# Designing a minibinder against a YceD family protein

The starting design is a 76-residue minibinder with three helices, modelled against a YceD family protein from an unclassified Arenimonas.

Target sequence: MSVTLPPQLDVWRMVANQRRFEGSLPLAHMPRLAGVLADAEGDCSYVVEFYRDPLKLDVMHIQLNTVFHLICQRTLERFALPVAIDQRLGLISDEAQEASLPEDMEAVLIEGHGEVSPAQLIEDELLLAVPLVPVNPDASDLDPKWSGDEAVEEEKSSPFAALKALKDNT

Starting design: QKSYSKRLLNKFAKRLEEFSDEFSDDERKAIREIMDFFRSMIDEVDDEEEVNELITMLFRLIIEIARIILRRRRRR

Backbone model:
């Protein structure tokens, strides 16, 4: 039985009670992610589990499945990219505790009373999964833009000019 | 809450480092300056919604710059 994901939760209480949340969130409700996709159609299914593992580590385990709609940078056509994430995070209250974690477990420092937004954590993990340069794997045999000359025209406005303008306007 | 923002920024910086060979020395320097700028802005902001907006702006800016640079090189 799925339980509605609360807007805020206390990670330490969730670990103590071994809580598990599962359900789905529309991608359209994730404004930070929607801004880097071709469209925000569809849902992300999630399972978020809190437990203390056999080594006495407090763990938040995030499993996500979704489909990103992206624009292929080779063909400039839209495509769908299936995304599956399985992330285990070691919850620590002091930076010195990071040395106690297994090498393959990422630490997350929890400050204050331990309240986090689980929807924001899910969006963060999805943001990290967005390819920097998406390429449709089905388009590997064709490069419609392979000519050498036309690509240079698209780069005439320097990306460094945009960076400098942002820096100067602060 | 800012510790999550630092985690996200650090992982994003690590992803950019994986593409470091694709960038020139000037491009790497510019990217580092952008990252440092956003880190300083995030340190000055107390509001969680403003932090999320800054992180989103950083992600979009860096992704677009990386795509422009790599697309330019692929078409040569």
């Amino acid at each position: 039985m799925s339980v509605t994901l609360p807007p805020q939760l206390d990670v330490w209480r969730m670990v103590a009670n071994q809580r598990r949340f599962e359900g789905s969130l529309p991608l359209a409700h994730m404004p930070r992610l929607a801004g880097v996709l071709a469209d925000a159609e569809g849902d992300c299914s999630y399972v978020v589990e809190f437990y203390r593992d056999p080594l006495k580590l407090d763990v938040m385990h995030i499993q996500l499945n979704t489909v990103f709609h992206l624009i292929c940078q080779r063909t400039l056509e839209r495509f769908a990219l299936p995304v599956a994430i399985d992330q285990r995070l070691g919850l620590i209250s002091d930076e010195a505790q990071e040395a106690s974690l297994p090498e393959d477990m990422e630490a997350v420092l929890i400050e204050g009373h331990g309240e986090v937004s689980p929807a924001q954590l899910i969006e963060d993990e999805l943001l990290l999964a967005v390819p920097l340069v998406p390429v449709n794997p089905d388009a590997s045999d064709l490069d419609p833009k392979w000519s050498g000359d036309e690509a240079v025209e698209e780069e005439k406005s320097s990306p460094f000019a945009a960076l400098k303008a942002l820096k100067d306007n602060t | 809450q800012k510790s999550y923002s630092k985690r996200l920024l650090n992982k994003f910086a690590k992803r950019l480092e994986e593409f470091s060979d694709e960038f020139s020395d000037d491009e790497r320097k510019a990217i580092r300056e952008i990252m440092d700028f956003f880190r300083s802005m995030i340190d000055e902001v107390d509001d969680e919604e403003e932090v999320n907006e800054l992180i989103t702006m950083l992600f979009r800016l860096i992704i677009e710059i990386a795509r422009i640079i790599l697309r330019r090189r692929r078409r040569r």

The binder's first helix runs along target L121, L128 and L132, forming salt bridges to target E106 and E125. Its second helix meets the target's C-terminal tail, and its third reaches target R32, V36, Q120 and L127. All structures and outcomes here are computed, not measured. Each variant is compared with the working design, the best so far, and substitutions always refer to the binder.

## 1. S3W and T56Q

If the binder carries S3W and T56Q, does its predicted binding get stronger? No, it weakens instead.

Binder S3 hydrogen-bonds to the backbone of target L109, and binder T56 rests against target R32. Both replacements are larger and may fit poorly, but the variant has no reliable placement from which to judge.

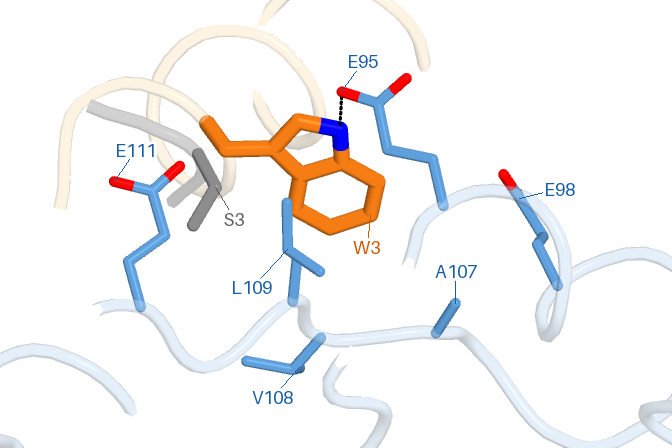
S3W near target V108 and L109, with the old side chain gray, the new one orange and target residues blue. Each close-up shows one of several predicted models, with close polar atoms joined by dashes; only those that persist from model to model count as bonds in the text.

## 2. K11D and R67F

Should we expect K11D and R67F to leave binding intact, or change it? Change it, much for the worse.

Binder K11 forms a salt bridge with target E106, which aspartate would repel. Binder R67 hydrogen-bonds to the backbone of target P131 and L132, which a phenylalanine side chain cannot do. Either could matter, and the model cannot place this variant with confidence.

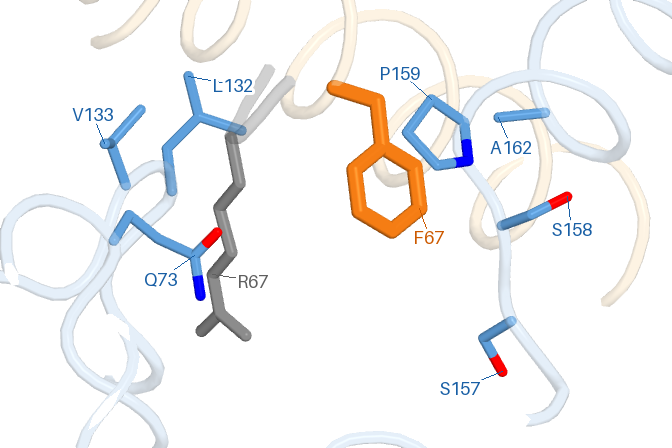
R67F near target Q73, L132 and V133.

## 3. Y4P and E49D

Do Y4P and E49D make the binder less effective in the model? No, more effective.

Binder Y4 touches target V108, I110, V116 and L121, whereas proline keeps only L121. Binder position 49 has no lasting contact either way, and binder I68 gains target P159. The contacts do not clearly explain the improvement, though proline often suits the start of a helix. Both substitutions enter the working design.

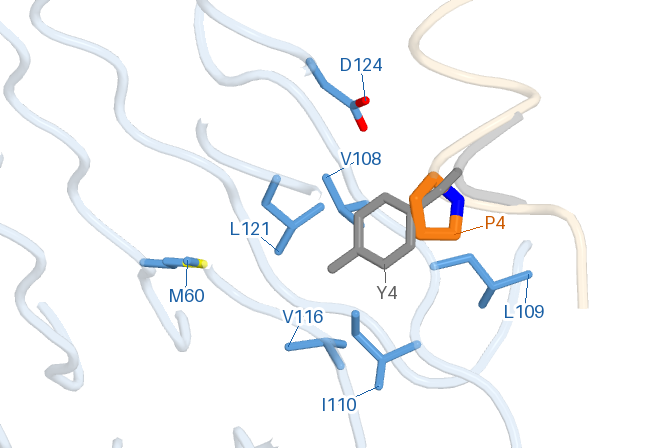
Y4P near target V108, I110, V116 and L121.

## 4. I31N and R72K

Is predicted binding worse or better with I31N and R72K? Neither; it is about the same.

Binder residue 31 still touches target F160, and binder residue 72 only grazes the tail before and after. The pose shifts, trading some contacts for others. These side chains appear to matter little, and neither substitution is kept.

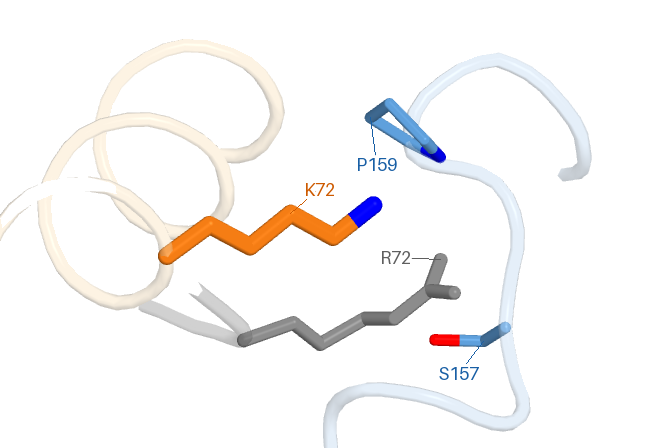
R72K near target S157 and P159, with the old binder laid onto the new pose.

## 5. P4Y and R74K

Is it true that P4Y and R74K impair recognition of the target? True, predicted recognition suffers.

The restored tyrosine touches target V108, L121 and D124 and hydrogen-bonds to target E125. At binder position 74, lysine keeps target W146 but loses target R74, and the pose shifts. Extra contacts at position 4 do not guarantee improvement, and the working design stands.

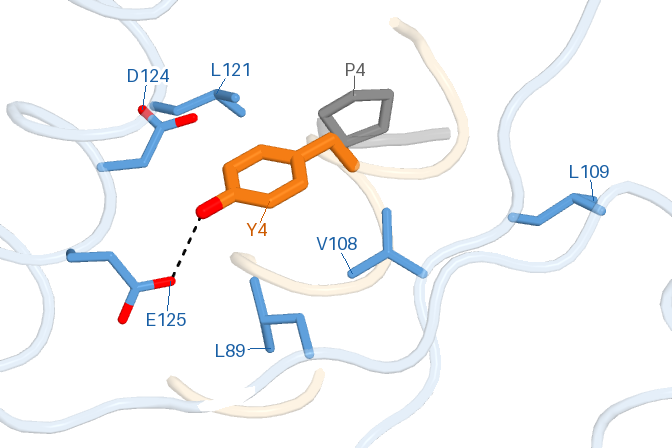
P4Y near target V108, L121, D124 and E125.

## 6. L16I and F19I

In the model, do L16I and F19I tighten or loosen the complex? Neither; it is essentially unchanged.

Binder I19 still lies against target L132, while I16 only brushes it. Several tail contacts also disappear without evident cost. This patch seems to accept different hydrophobic shapes, but the substitutions are not kept.

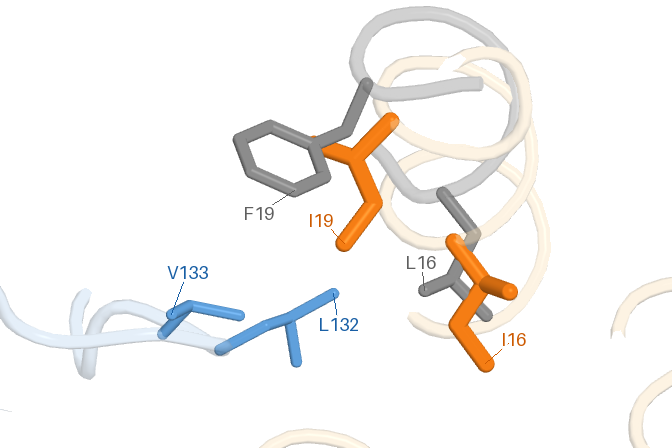
F19I and L16I near target L132 and V133.

## 7. E22N and R74E

With E22N and R74E, does predicted binding get stronger? No, it stays about the same.

Binder position 22 makes no steady contact with either side chain. Binder E74 replaces contacts to target R74 and W146 with a salt bridge to that arginine, and the pose shifts. The charges match, yet bring no net gain, so the working design stands.

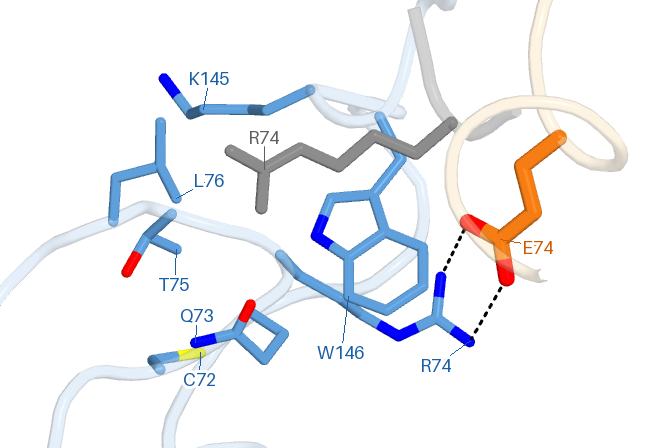
R74E near target R74 and W146.

## 8. P4H and I31V

Should we expect binding to survive P4H and I31V intact? No, it changes sharply for the worse.

Binder H4 keeps target L121 and adds a hydrogen bond to target D124, while binder V31 still touches target F160. These contacts do not explain the drop. Since position 31 tolerates asparagine in variant 4, losing proline is the likelier cause.

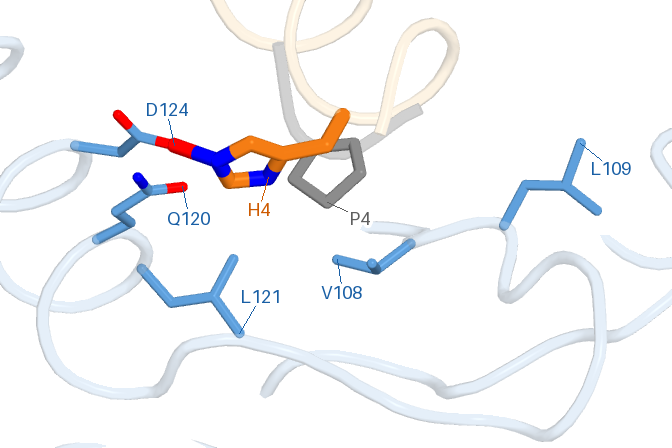
P4H near target L121 and D124.

## 9. K6R and L8K

Do K6R and L8K make the modelled binder less effective? Yes, far less effective.

Binder K6 only skims target E95, and arginine preserves its charge. Binder L8 nestles against target D124 and L128, where lysine would put a charge into a close, partly hydrophobic contact. That makes L8K the stronger suspect, although no dependable pose emerges.

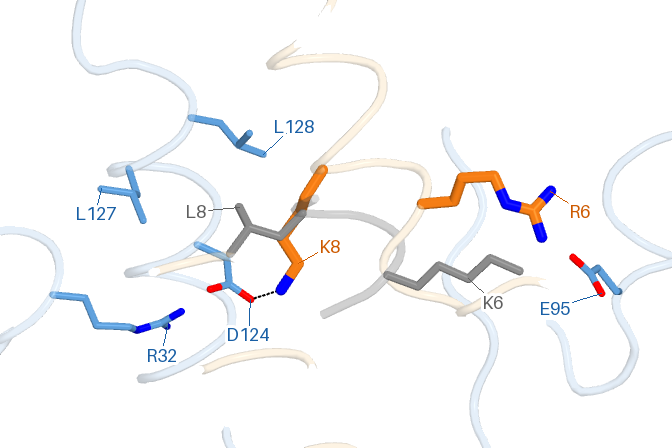
L8K and K6R near target E95, D124, L127 and L128.

## 10. R15K and N52R

Is predicted binding worse or better with R15K and N52R? Much better.

Binder K15 preserves arginine's hydrogen bonds to the backbone of target L128 and V130. Binder N52 offers only a hydrogen bond to target Q120, whereas arginine lies against target R32, Q120 and D124 and forms a salt bridge with D124. That bridge plausibly outweighs repulsion from R32, though neither substitution is tested alone. Binder K2 also gains a backbone hydrogen bond with target L109. Both substitutions join the working design.

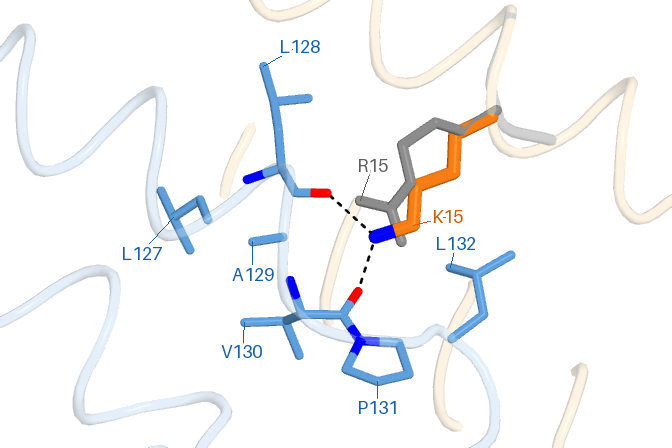
R15K near target L128, V130 and L132.

## 11. R52S and R60H

Is it true that R52S and R60H impair recognition? True, it is predicted to decline.

Binder S52 is too short to keep target Q120 and the D124 salt bridge. Binder H60 trades target G35 for V36 and a hydrogen bond to the backbone of target R32. These gains apparently fail to compensate, so the working design keeps both arginines.

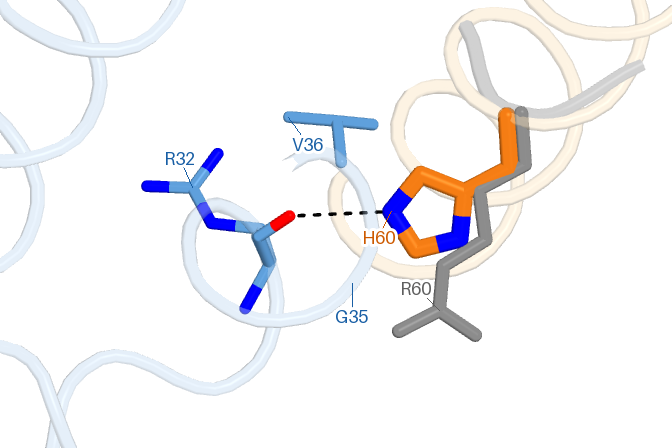
R60H near target R32, G35 and V36, with the old binder laid onto the new pose.

## 12. L16V and R67A

Do L16V and R67A tighten or loosen the modelled complex? They tighten it.

Binder V16 settles against target L132, which leucine only grazes in the working design. Binder A67 gives up arginine's contact with target P134 and scarcely reaches target Q73. A better fit at L132 or less bulk at position 67 could be responsible. Both substitutions are carried forward.

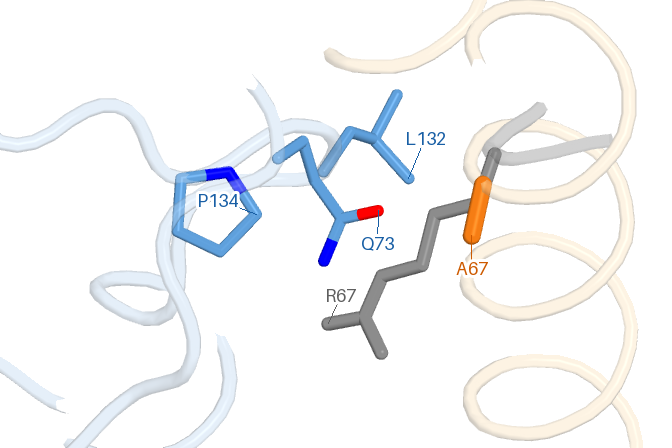
R67A near target Q73, L132 and P134.

## 13. K11R and V45E

If the binder carries K11R and V45E, does predicted binding strengthen? No, it stays about level.

Binder R11 keeps lysine's contact with target L128 and salt bridge to target E106. Binder position 45 makes no persistent contact either way. Either long, positive side chain seems to serve at position 11, and the working design is unchanged.

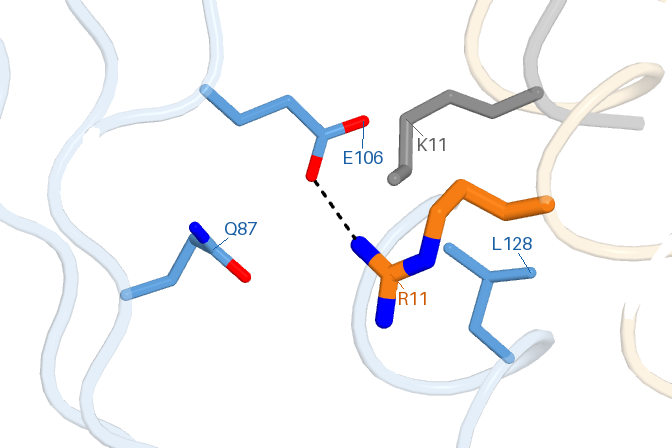
K11R near target Q87, E106 and L128.

## 14. L8F and A66I

Should we expect L8F and A66I to leave binding intact, or change it? Change it, for the worse.

Binder F8 adds target L127 to D124 and L128, and binder I66 presses on target L132, which alanine hardly reaches. However, the pose shifts: binder R52 loses target R32, and binder I63 loses target L132. The added bulk may displace neighbouring contacts, and neither substitution is kept.

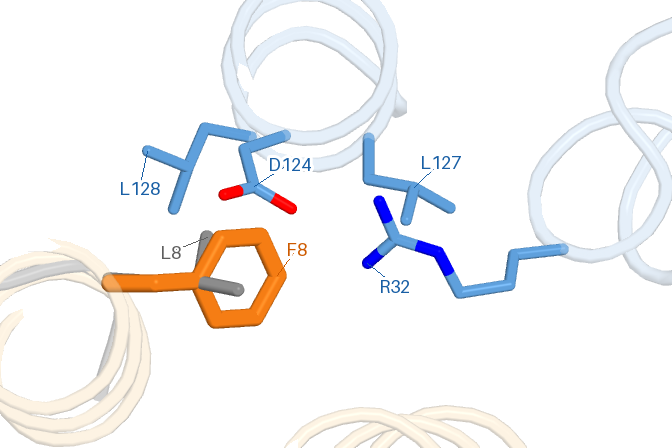
L8F near target D124, L127 and L128.

## 15. K11E and K15Q

Do K11E and K15Q make the binder less effective in the model? Yes, much less effective.

Binder E11 replaces the salt bridge to target E106 with a like-charge encounter. Binder Q15 keeps the hydrogen bond to target L128 but loses V130 and L132, and the pose shifts. As in variant 2, an acid at position 11 accompanies a large drop, suggesting that charge matters here.

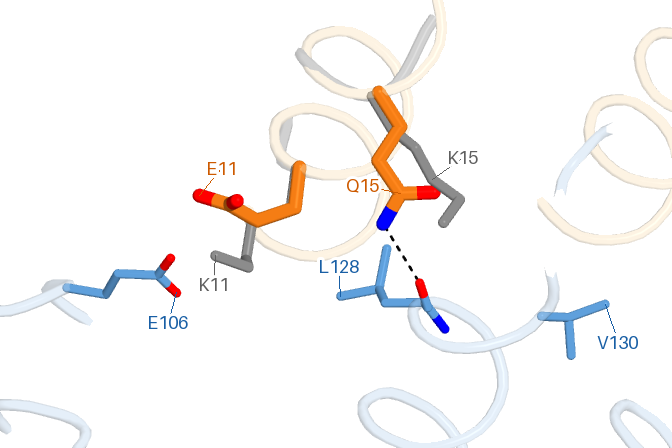
K15Q and K11E near target E106, L128 and V130, with the old binder laid onto the new pose.

## 16. R7M and R74N

Is predicted binding worse or better with R7M and R74N? Worse.

Binder R7 forms salt bridges with target E106 and E125, while uncharged methionine instead touches target A107 and L109. Binder N74 loses the hydrogen bond to target Q73's backbone. The pose shifts, and binder K2 lets go of target E98 and L109. The lost salt bridges are a plausible cause, and the working design stands.

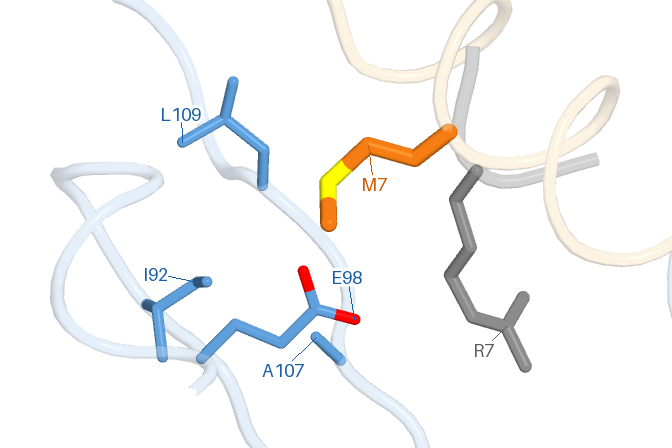
R7M near target E98, A107 and L109, with the old binder laid onto the new pose.

## 17. P4A and R52F

Is it true that P4A and R52F impair recognition? True, predicted recognition is severely impaired.

Alanine removes the proline ring lying against target V108 and L121. Phenylalanine cannot reproduce binder R52's salt bridge to target D124 or hydrogen bond to target Q120. No trustworthy pose results, so the effects cannot be separated.

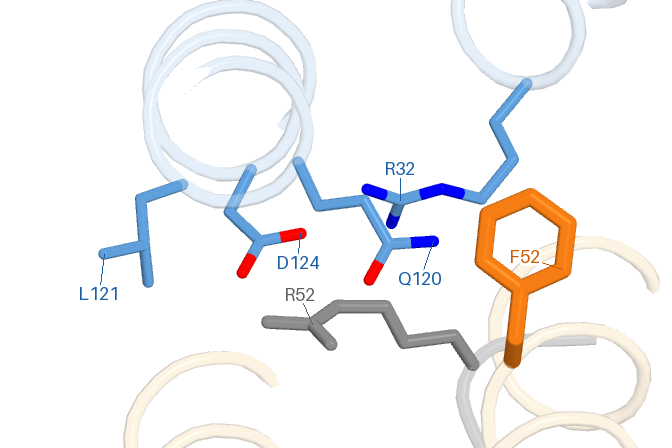
R52F near target R32, Q120 and D124, with the variant laid onto the earlier design's pose.

## What this target wants from a binder

The best design is variant 12, combining Y4P, R15K, L16V, E49D, N52R and R67A. It is predicted to bind far better than the start, with a confidently modelled interface.

Final design: QKSPSKRLLNKFAKKVEEFSDEFSDDERKAIREIMDFFRSMIDEVDDEDEVRELITMLFRLIIEIAAIILRRRRRR

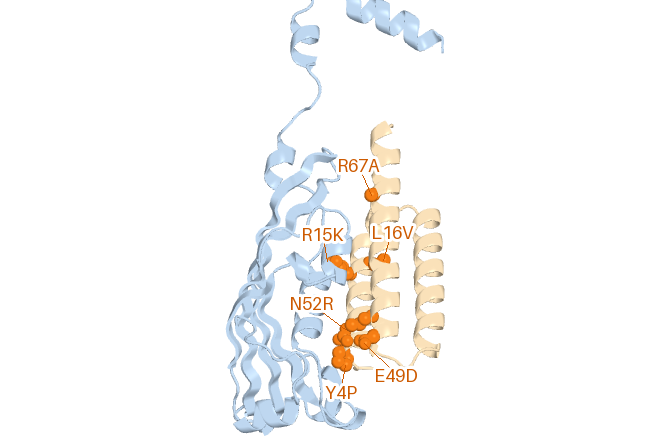
The final complex, with the target pale blue, the binder pale orange and side chains that differ from the start as orange spheres.

Because substitutions come in pairs, preferences at single positions are inferences. The predictions favor positive binder side chains facing the target's acids: R7 at E106 and E125, lysine or arginine 11 at E106, and R52 at D124. Binder K2 also pairs with target E98, and K15 hydrogen-bonds to the backbone of target L128 and V130.

They also favor well-fitted hydrophobic binder residues: P4 against target V108 and L121, L8 against target L128, and positions 12, 16, 19 and 63 around target L132. Alanine suffices at binder position 67, and contacts with the target's tail appear dispensable.

They disfavor acids at binder position 11, lysine or extra bulk at 8, and giving up proline at 4 or arginine at 7 or 52.